Reshaping a nanobody against a Hyphomicrobiales transcriptional regulator

The target, a putative transcriptional regulator from Hyphomicrobiales (possibly one domain of it): MSRLRQILGRNLRLARNRLKLSQEVLAGESGVDRTYVSGIERGLRNPSVDLIEKLAGALGVTAADLITDPAPESLRRKPDEDAEAEASG

The starting nanobody: QVQLVESGGALVQPGGSLRLSCAASGFISSIATMRWYRQAPGKEREWVAGIIRSNGFTSYEDSVKGRFTISRDDARNTVYLQMNSLKPEDTAVYYCAATLFRGGFIENLYLYWGQGTQVTVSS

Folding the sequences together gives this model.
């Protein structure tokens, strides 16, 4: 499994979960099939750069953000002290 | 900090209509997207509708398609949810949510919530 597929899959799942979106909702907002979204998140697909841009647009990030390595904790920025969305739902 | 204020929730009869508003204020330059969610008593908060800022695409949860319409007024930093043909199962607290992204890493993606507005549909 390629390292970039692992990074993309992890980042896609993280972003989707932070926005409390199901794979089906993200797929609908991005114009792709849910099974393909699931495959990307598991690192089993090699999506085009155009598809990565569609996914990024739905999430409100850039394609570059989706393929960026995980942040070290020292580089993470909190927007405000009350900013973290409730993780459990 | 970002503040989201929902308004427009009310008690209506089945078949009625309501328009919800969500006004964003504060540090709004980092807002990437805005969406509506709802939470019925004893249930988890669920997504209802969304609008993508960059291309204007709208999407809806299946049970509200054809009845609800999301729209936005960028000049007022306000998102609306027009709700028609309301049913008792639409009864919930409706929340506006804003996605904030300050760039760099996905870990800097955050979801902010408004206080909610109560919609009750009963005869």
């Amino acid at each position: 499994m390629s390292r970039l597929r692992q990074i993309l899959g992890r980042n896609l799942r993280l972003a989707r979960n932070r926005l409390k979106l199901s794979q089906e909702v993200l797929a609908g907002e991005s114009g792709v099939d849910r099974t393909y979204v699931s495959g990307i998140e598991r690192g089993l697909r090699n999506p085009s750069v155009d598809l990565i841009e569609k996914l990024a647009g739905a999430l409100g990030v850039t394609a570059a953000d989706l393929i960026t390595d995980p942040a070290p904790e020292s580089l993470r920025r909190k927007p405000d002290e009350d900013a973290e969305a409730e993780a459990s739902g | 900090q970002v503040q989201l204020v929902e308004s427009g929730g009310a008690l209506v009869q089945p078949g009625g209509s309501l328009r919800l508003s969500c006004a964003a204020s504060g540090f709004i330059s980092s807002i990437a997207t805005m969406r509506w969610y709802r939470q019925a008593p004893g249930k988890e908060r669920e997504w209802v509708a969304g609008i993508i800022r960059s291309n204007g695409f709208t999407s809806y949860e299946d049970s509200v398609k054809g009845r609800f319409t999301i729209s936005r007024d960028d000049a007022r930093n306000t998102v609306y949810l027009q709700m028609n043909s309301l049913k008792p199962e639409d009864t919930a607290v409706y929340y506006c949510a804003a996605t904030l992204f300050r760039g760099g890493f996905i870990e800097n993606l955050y979801l902010y919530w408004g206080q909610g507005t109560q919609v009750t549909v009963s005869s």

The site combines the target's nonpolar Leu14, Ala15, Leu19 and Val61, exposed backbone from Gly57 to Gly60, and acidic Glu29 and Asp65. The nanobody meets it largely through CDR3. Numbering runs sequentially along each chain, without an antibody scheme. All structures and binding changes here are computed, not measured. Each mutant is built on the current lead, initially the starting nanobody.

Does the Y110K mutant, altered in CDR3, retain less affinity than the starting nanobody?

Result: No, it is predicted to hold more, and it becomes the current lead. Tyr110 rests against target Pro79, whereas lysine only grazes target Arg18 and Leu19. The nanobody repositions and trades some contacts for others: its Thr33 gains a hydrogen bond to the target's Ala58 backbone, and its Phe101 leaves target Asp65 for Gly60 and Thr62. The benefit may come from this reseating.

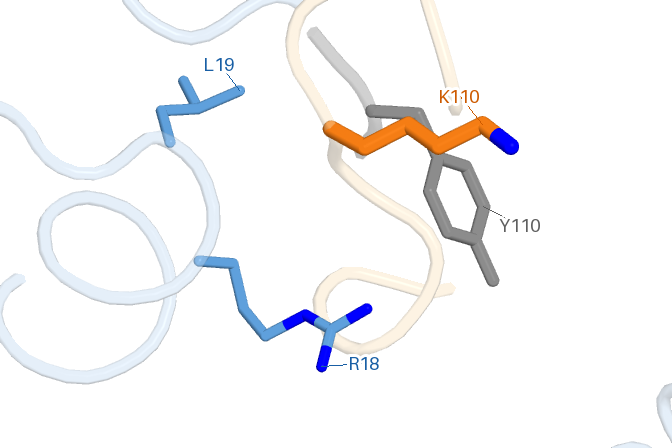
Y110K near target Arg18 and Leu19, with the old binder overlaid on the new pose, the old side chain gray, the new one orange and target residues blue. Throughout, dashed lines are the polar contacts of just the one model drawn; the text counts only contacts that most of the models share.

After G104L in CDR3, does binding go down?

Result: Yes, predicted binding goes down. The backbone of Gly104 hydrogen-bonds to target Asp65, while leucine loses that bond and hardly reaches the residue. Glycine's flexibility may let the loop adopt the shape the bond requires.

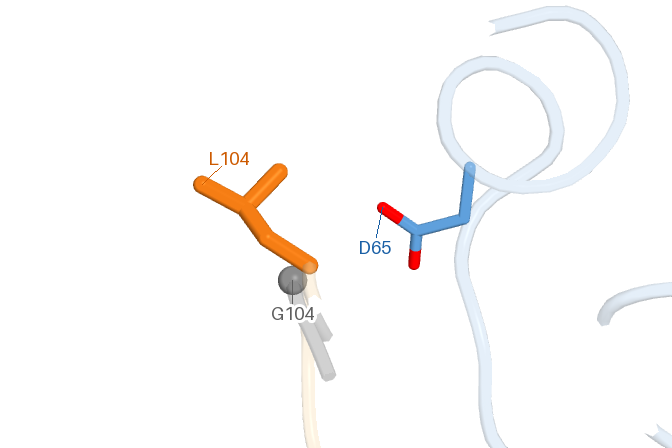
G104L beside target Asp65.

Would R35V in CDR1, with G104H and I106R in CDR3, make a stronger or a weaker candidate?

Result: A far weaker one, the model suggests, with no reliable placement on the target. In the current lead, Arg35 forms a salt bridge with target Glu29, Gly104 bonds to target Asp65, and Ile106 lies against target Asn11, Leu14 and Ala15. Removing a charge pair or putting charge on a largely nonpolar patch could each be costly, but the effects cannot be separated.

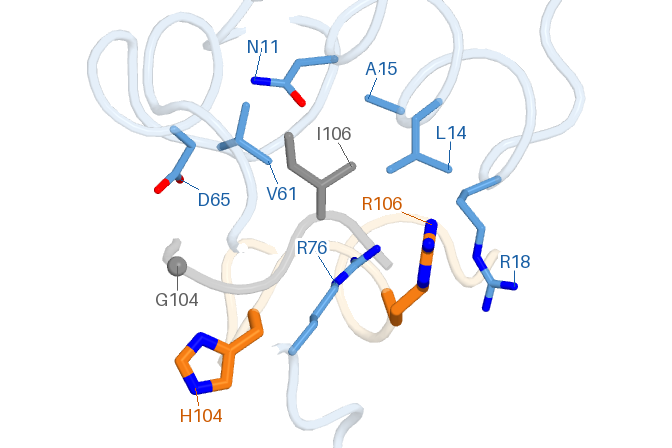
I106R and G104H overlaid on the earlier pose, near target Asn11, Leu14, Ala15 and Asp65.

Would F57R in CDR2, with E107D and L111Q in CDR3, hurt how the nanobody sticks?

Result: Yes, they are predicted to hurt badly. The nanobody shifts, with its residue 57 moving from target Glu29 to Pro72, and its residue 111 from target Leu19 to Arg77 and Asp82. Asp107 keeps neither Glu107's backbone bond to target Arg18 nor its salt bridge with target Arg76. Binder Phe101 and Arg102 also let go of target Gly60. No single substitution can be blamed.

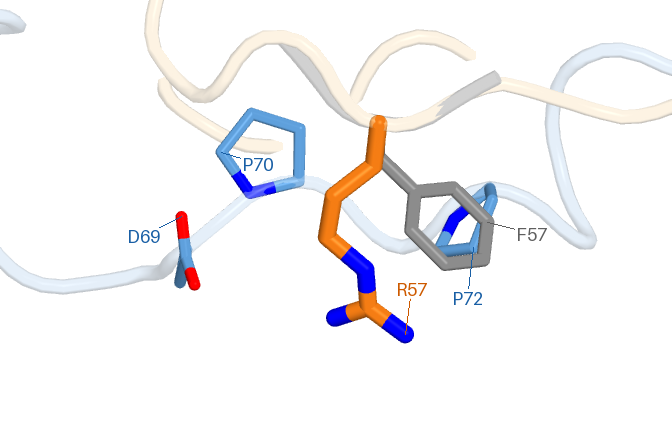
F57R near target Asp69, Pro70 and Pro72, with the old binder overlaid on the new pose.

Does the CDR3 mutant L109E retain less affinity than the current lead?

Result: Yes, it is expected to retain far less. Leu109 nestles among target Ala15, Leu19 and Val61, and with glutamate the model finds no convincing complex. Burying a charge among these nonpolar side chains is probably too costly.

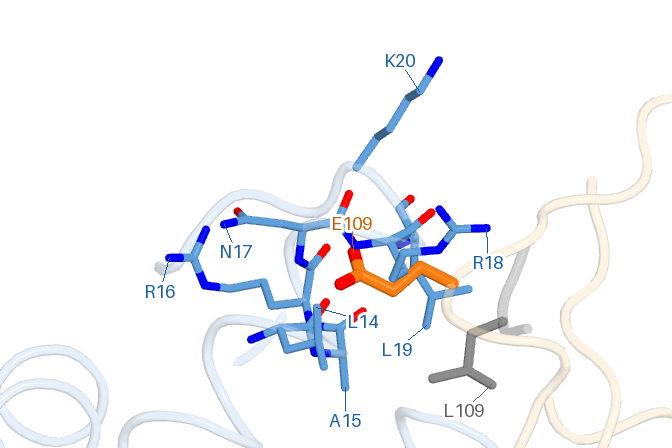
L109E overlaid on the earlier pose, near target Ala15, Arg18 and Leu19.

Does binding fall after I52M in CDR2?

Result: Yes, computed binding falls. Both side chains lie against target Gly57 and Ala58, so the local contacts do not explain it. Elsewhere, binder Thr99 loses target Leu19 and binder Asp62 approaches the like-charged target Glu24, either of which may contribute.

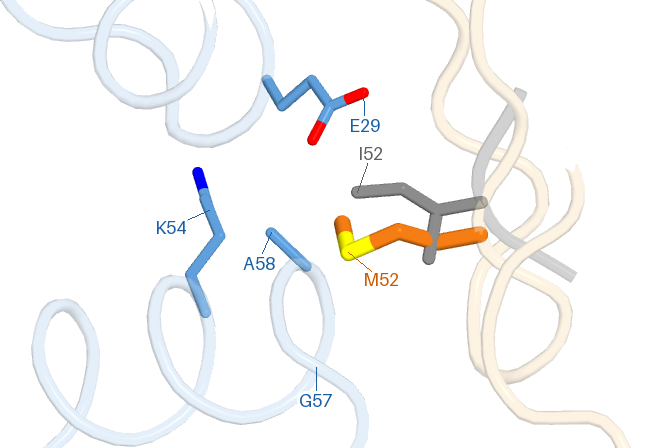
I52M with target Glu29, Lys54, Gly57 and Ala58.

Is the CDR3 mutant L109D a stronger or a weaker candidate?

Result: Much weaker, by prediction. Aspartate replaces the leucine that touches target Ala15, Leu19 and Val61, and no dependable binding arrangement emerges. As with glutamate, the likely cause is an acid where the surface favors a hydrocarbon.

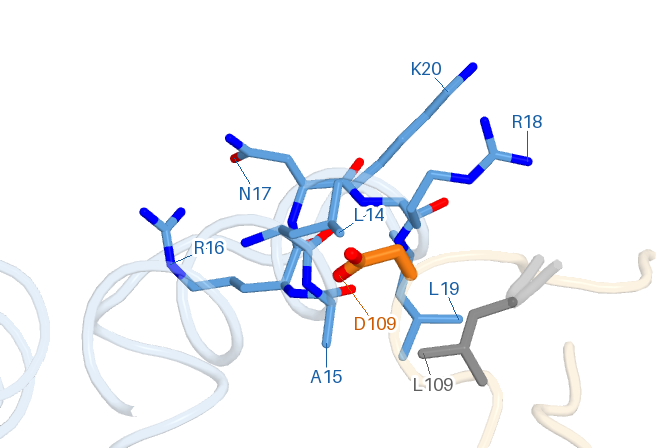
L109D overlaid on the earlier pose, near target Ala15, Arg18 and Leu19.

Would G103A in CDR3 loosen the nanobody's grip?

Result: No, the model expects no real effect, and the current lead stays. Glycine only skims target Gly60 and Asp65, and alanine adds just a light touch on target Thr62. A methyl group seems to fit without contributing much.

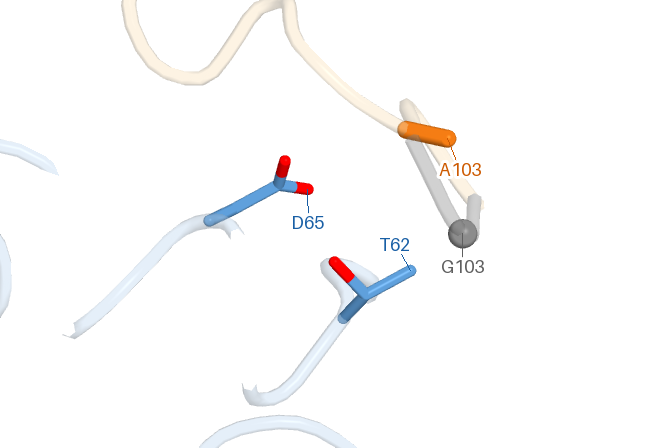
G103A beside target Thr62 and Asp65.

Does a mutant with T33S, F57R and L109H, one in each CDR, retain less affinity?

Result: Yes, far less in the model. Ser33 loses threonine's bond to the target's Ala58 backbone, and His109 sits against target Ser74, away from leucine's nonpolar patch. Arg57 keeps target Glu29 and bonds to the Gly28 backbone beside it. The shifted nanobody gains framework contacts but loses its hold on target Gly60. The other mutants at 109 make histidine a suspect, though it is not tested alone.

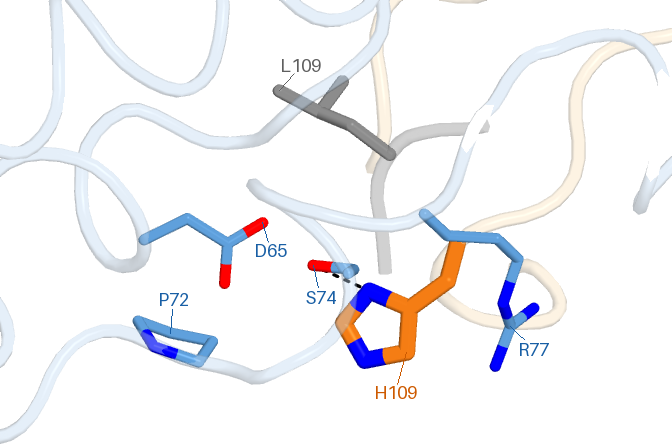
L109H near target Pro72, Ser74 and Arg77, with the old binder overlaid on the new pose.

After I28T in CDR1, does binding go down?

Result: No, predicted binding goes up instead, and I28T joins Y110K in the current lead. Neither isoleucine nor threonine makes lasting contact with the target, so the contacts leave this gain unexplained.

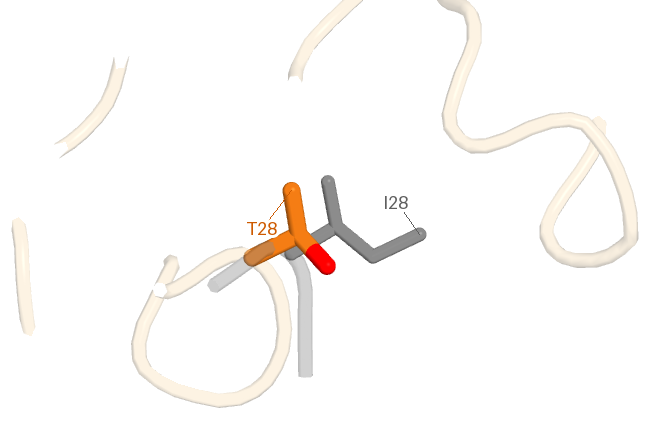
I28T, with no target residue close enough to draw.

Would I106L in CDR3 give a stronger or a weaker candidate?

Result: A weaker one, as modelled. Leucine keeps target Asn11 and Leu14 but exchanges target Ala15 for Val61. Since leucine and isoleucine differ only in branching, shape appears to matter here as well as nonpolar character.

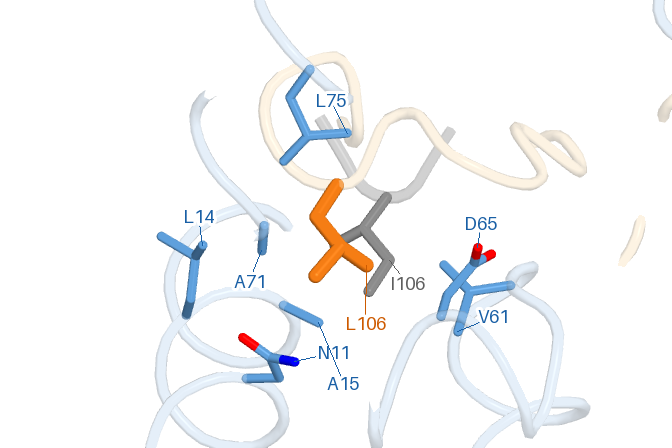
I106L among target Asn11, Leu14, Ala15 and Val61.

Would F101L in CDR3 hurt binding?

Result: Yes, it is predicted to hurt a great deal. The Phe101 ring spans target Gly60, Val61 and Thr62, while leucine merely brushes the first of these. The smaller side chain apparently cannot cover this loop as a broad, flat ring does.

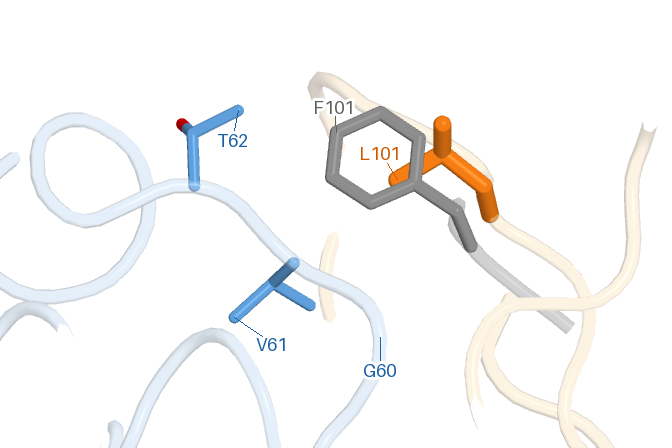
F101L with target Gly60, Val61 and Thr62.

With A32H, I52W and G104K, one in each CDR, is less affinity retained?

Result: Yes, computed affinity is far lower. His32 presses on target Gly60, which alanine scarcely reaches, and Trp52 adds target Glu29 and a bond to the target's Gly57 backbone. But the nanobody shifts: Lys104 lacks glycine's bond to target Asp65, binder Thr33 loses its bonds to target Gly57 and Ala58, and binder Arg35 no longer lies against target Glu29. Together, the bulkier residues may displace better contacts than they create.

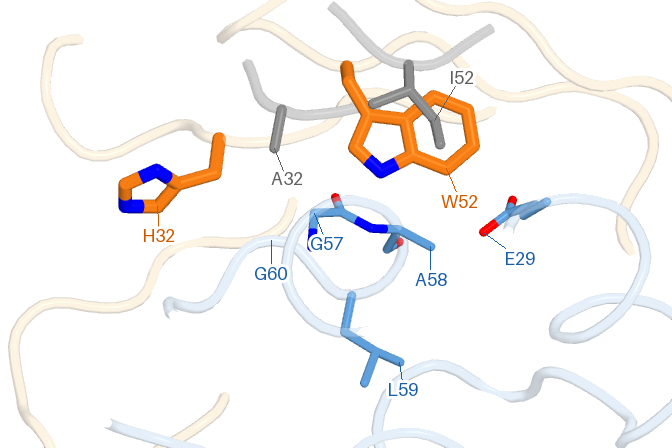
I52W and A32H near target Glu29, Gly57, Ala58 and Gly60.

Does binding drop after G103R, N108L and L111Q, all in CDR3?

Result: No, it is predicted to rise, and all three enter the current lead. Arg103 settles against target Thr62, which glycine only skims. Gln111 hydrogen-bonds to the backbone of target Leu19, replacing a faint contact. Binder residue 108 stays peripheral, grazing target Glu81 instead of Arg18, Lys78 and Pro79. The two firmer contacts may explain the gain, but no substitution earns the credit alone, and L111Q also appears in an earlier mutant that fares badly.

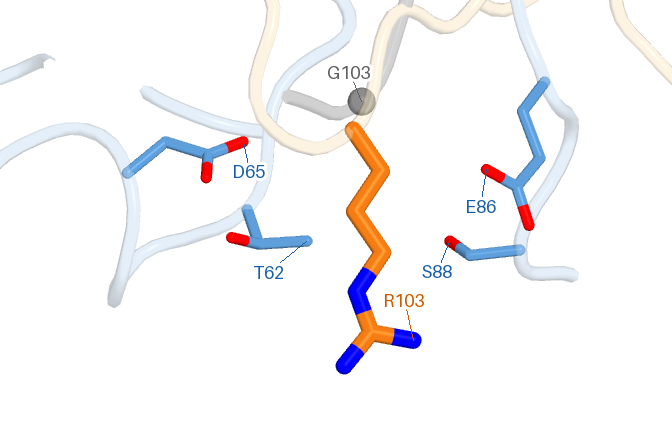
G103R with target Thr62, Asp65, Glu86 and Ser88.

Is the CDR3 mutant F105N a stronger or a weaker candidate?

Result: Neither; it is modelled as about equivalent and is not kept. Phe105 has no stable target contact in the current lead, and asparagine only brushes target Arg76, so there seems little to lose or gain.

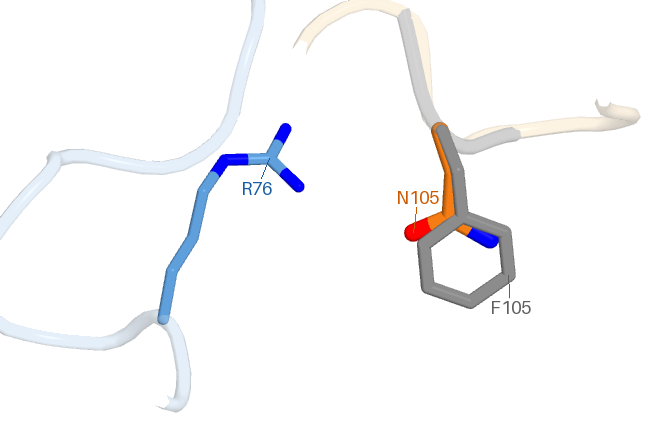
F105N near target Arg76.

Would G50H in CDR2, with I106N and Y112H in CDR3, hurt how the nanobody sticks?

Result: Yes, the predicted harm is large, and the complex cannot be placed with confidence. In the current lead, Gly50 hardly meets target Glu29, Tyr112 has no steady partner, and Ile106 sits against target Asn11, Leu14, Ala15 and Asp65. A polar residue at 106 is a plausible cause, as is crowding at 50, but neither is isolated.

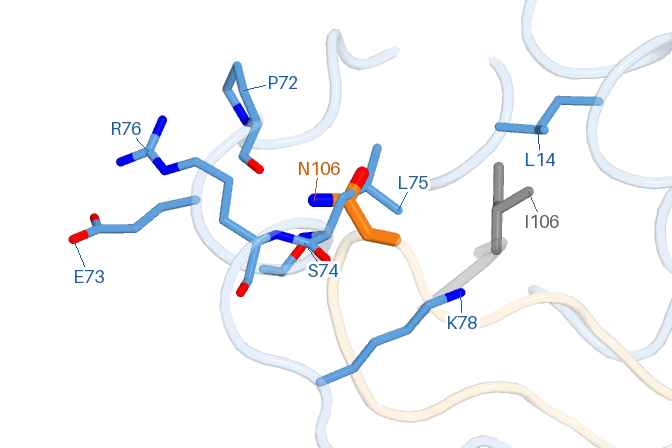
I106N overlaid on the earlier pose, near target Leu14, Leu75 and Arg76.

The best design carries I28T, G103R, N108L, Y110K and L111Q, and is predicted to bind far better than the start, with a confidently modelled interface: QVQLVESGGALVQPGGSLRLSCAASGFTSSIATMRWYRQAPGKEREWVAGIIRSNGFTSYEDSVKGRFTISRDDARNTVYLQMNSLKPEDTAVYYCAATLFRRGFIELLKQYWGQGTQVTVSS

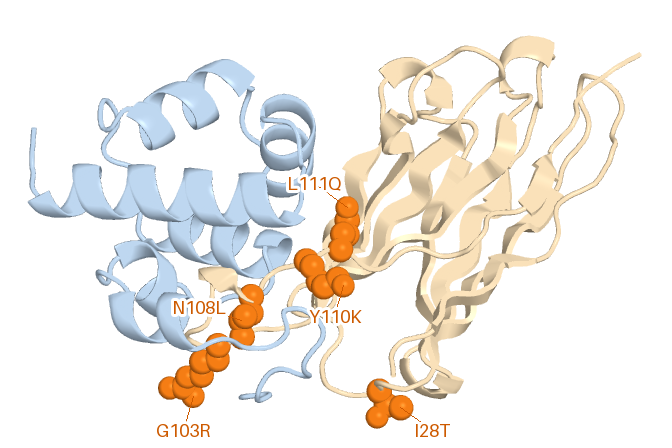
The final complex, with the target pale blue, the binder pale orange and side chains that differ from the start as orange spheres.

What does this target want from a binder? The predictions favor a closely fitted nonpolar core in CDR3: an aromatic ring at 101 across target Gly60 to Thr62, isoleucine at 106 against target Asn11, Leu14 and Ala15, and leucine at 109 among target Ala15, Leu19 and Val61. In CDR2, they prefer isoleucine to methionine at 52.

Around that core, the favored design makes polar links, many involving backbone. Binder Thr33 bonds to target Gly57 and Ala58, and binder Arg102, Gly104, Glu107 and Gln111 bond to target Gly60, Asp65, Arg18 and Leu19, respectively. Binder Arg35 forms a salt bridge with target Glu29, as binder Lys110 does with target Asp82.

The predictions leave room for change at binder positions 28, 103, 105, 108, 110 and 111. They argue against acids at 109, leucine at 101, 104 or 106, and combinations that add contacts while pulling the nanobody off the target's Gly57 to Gly60 backbone.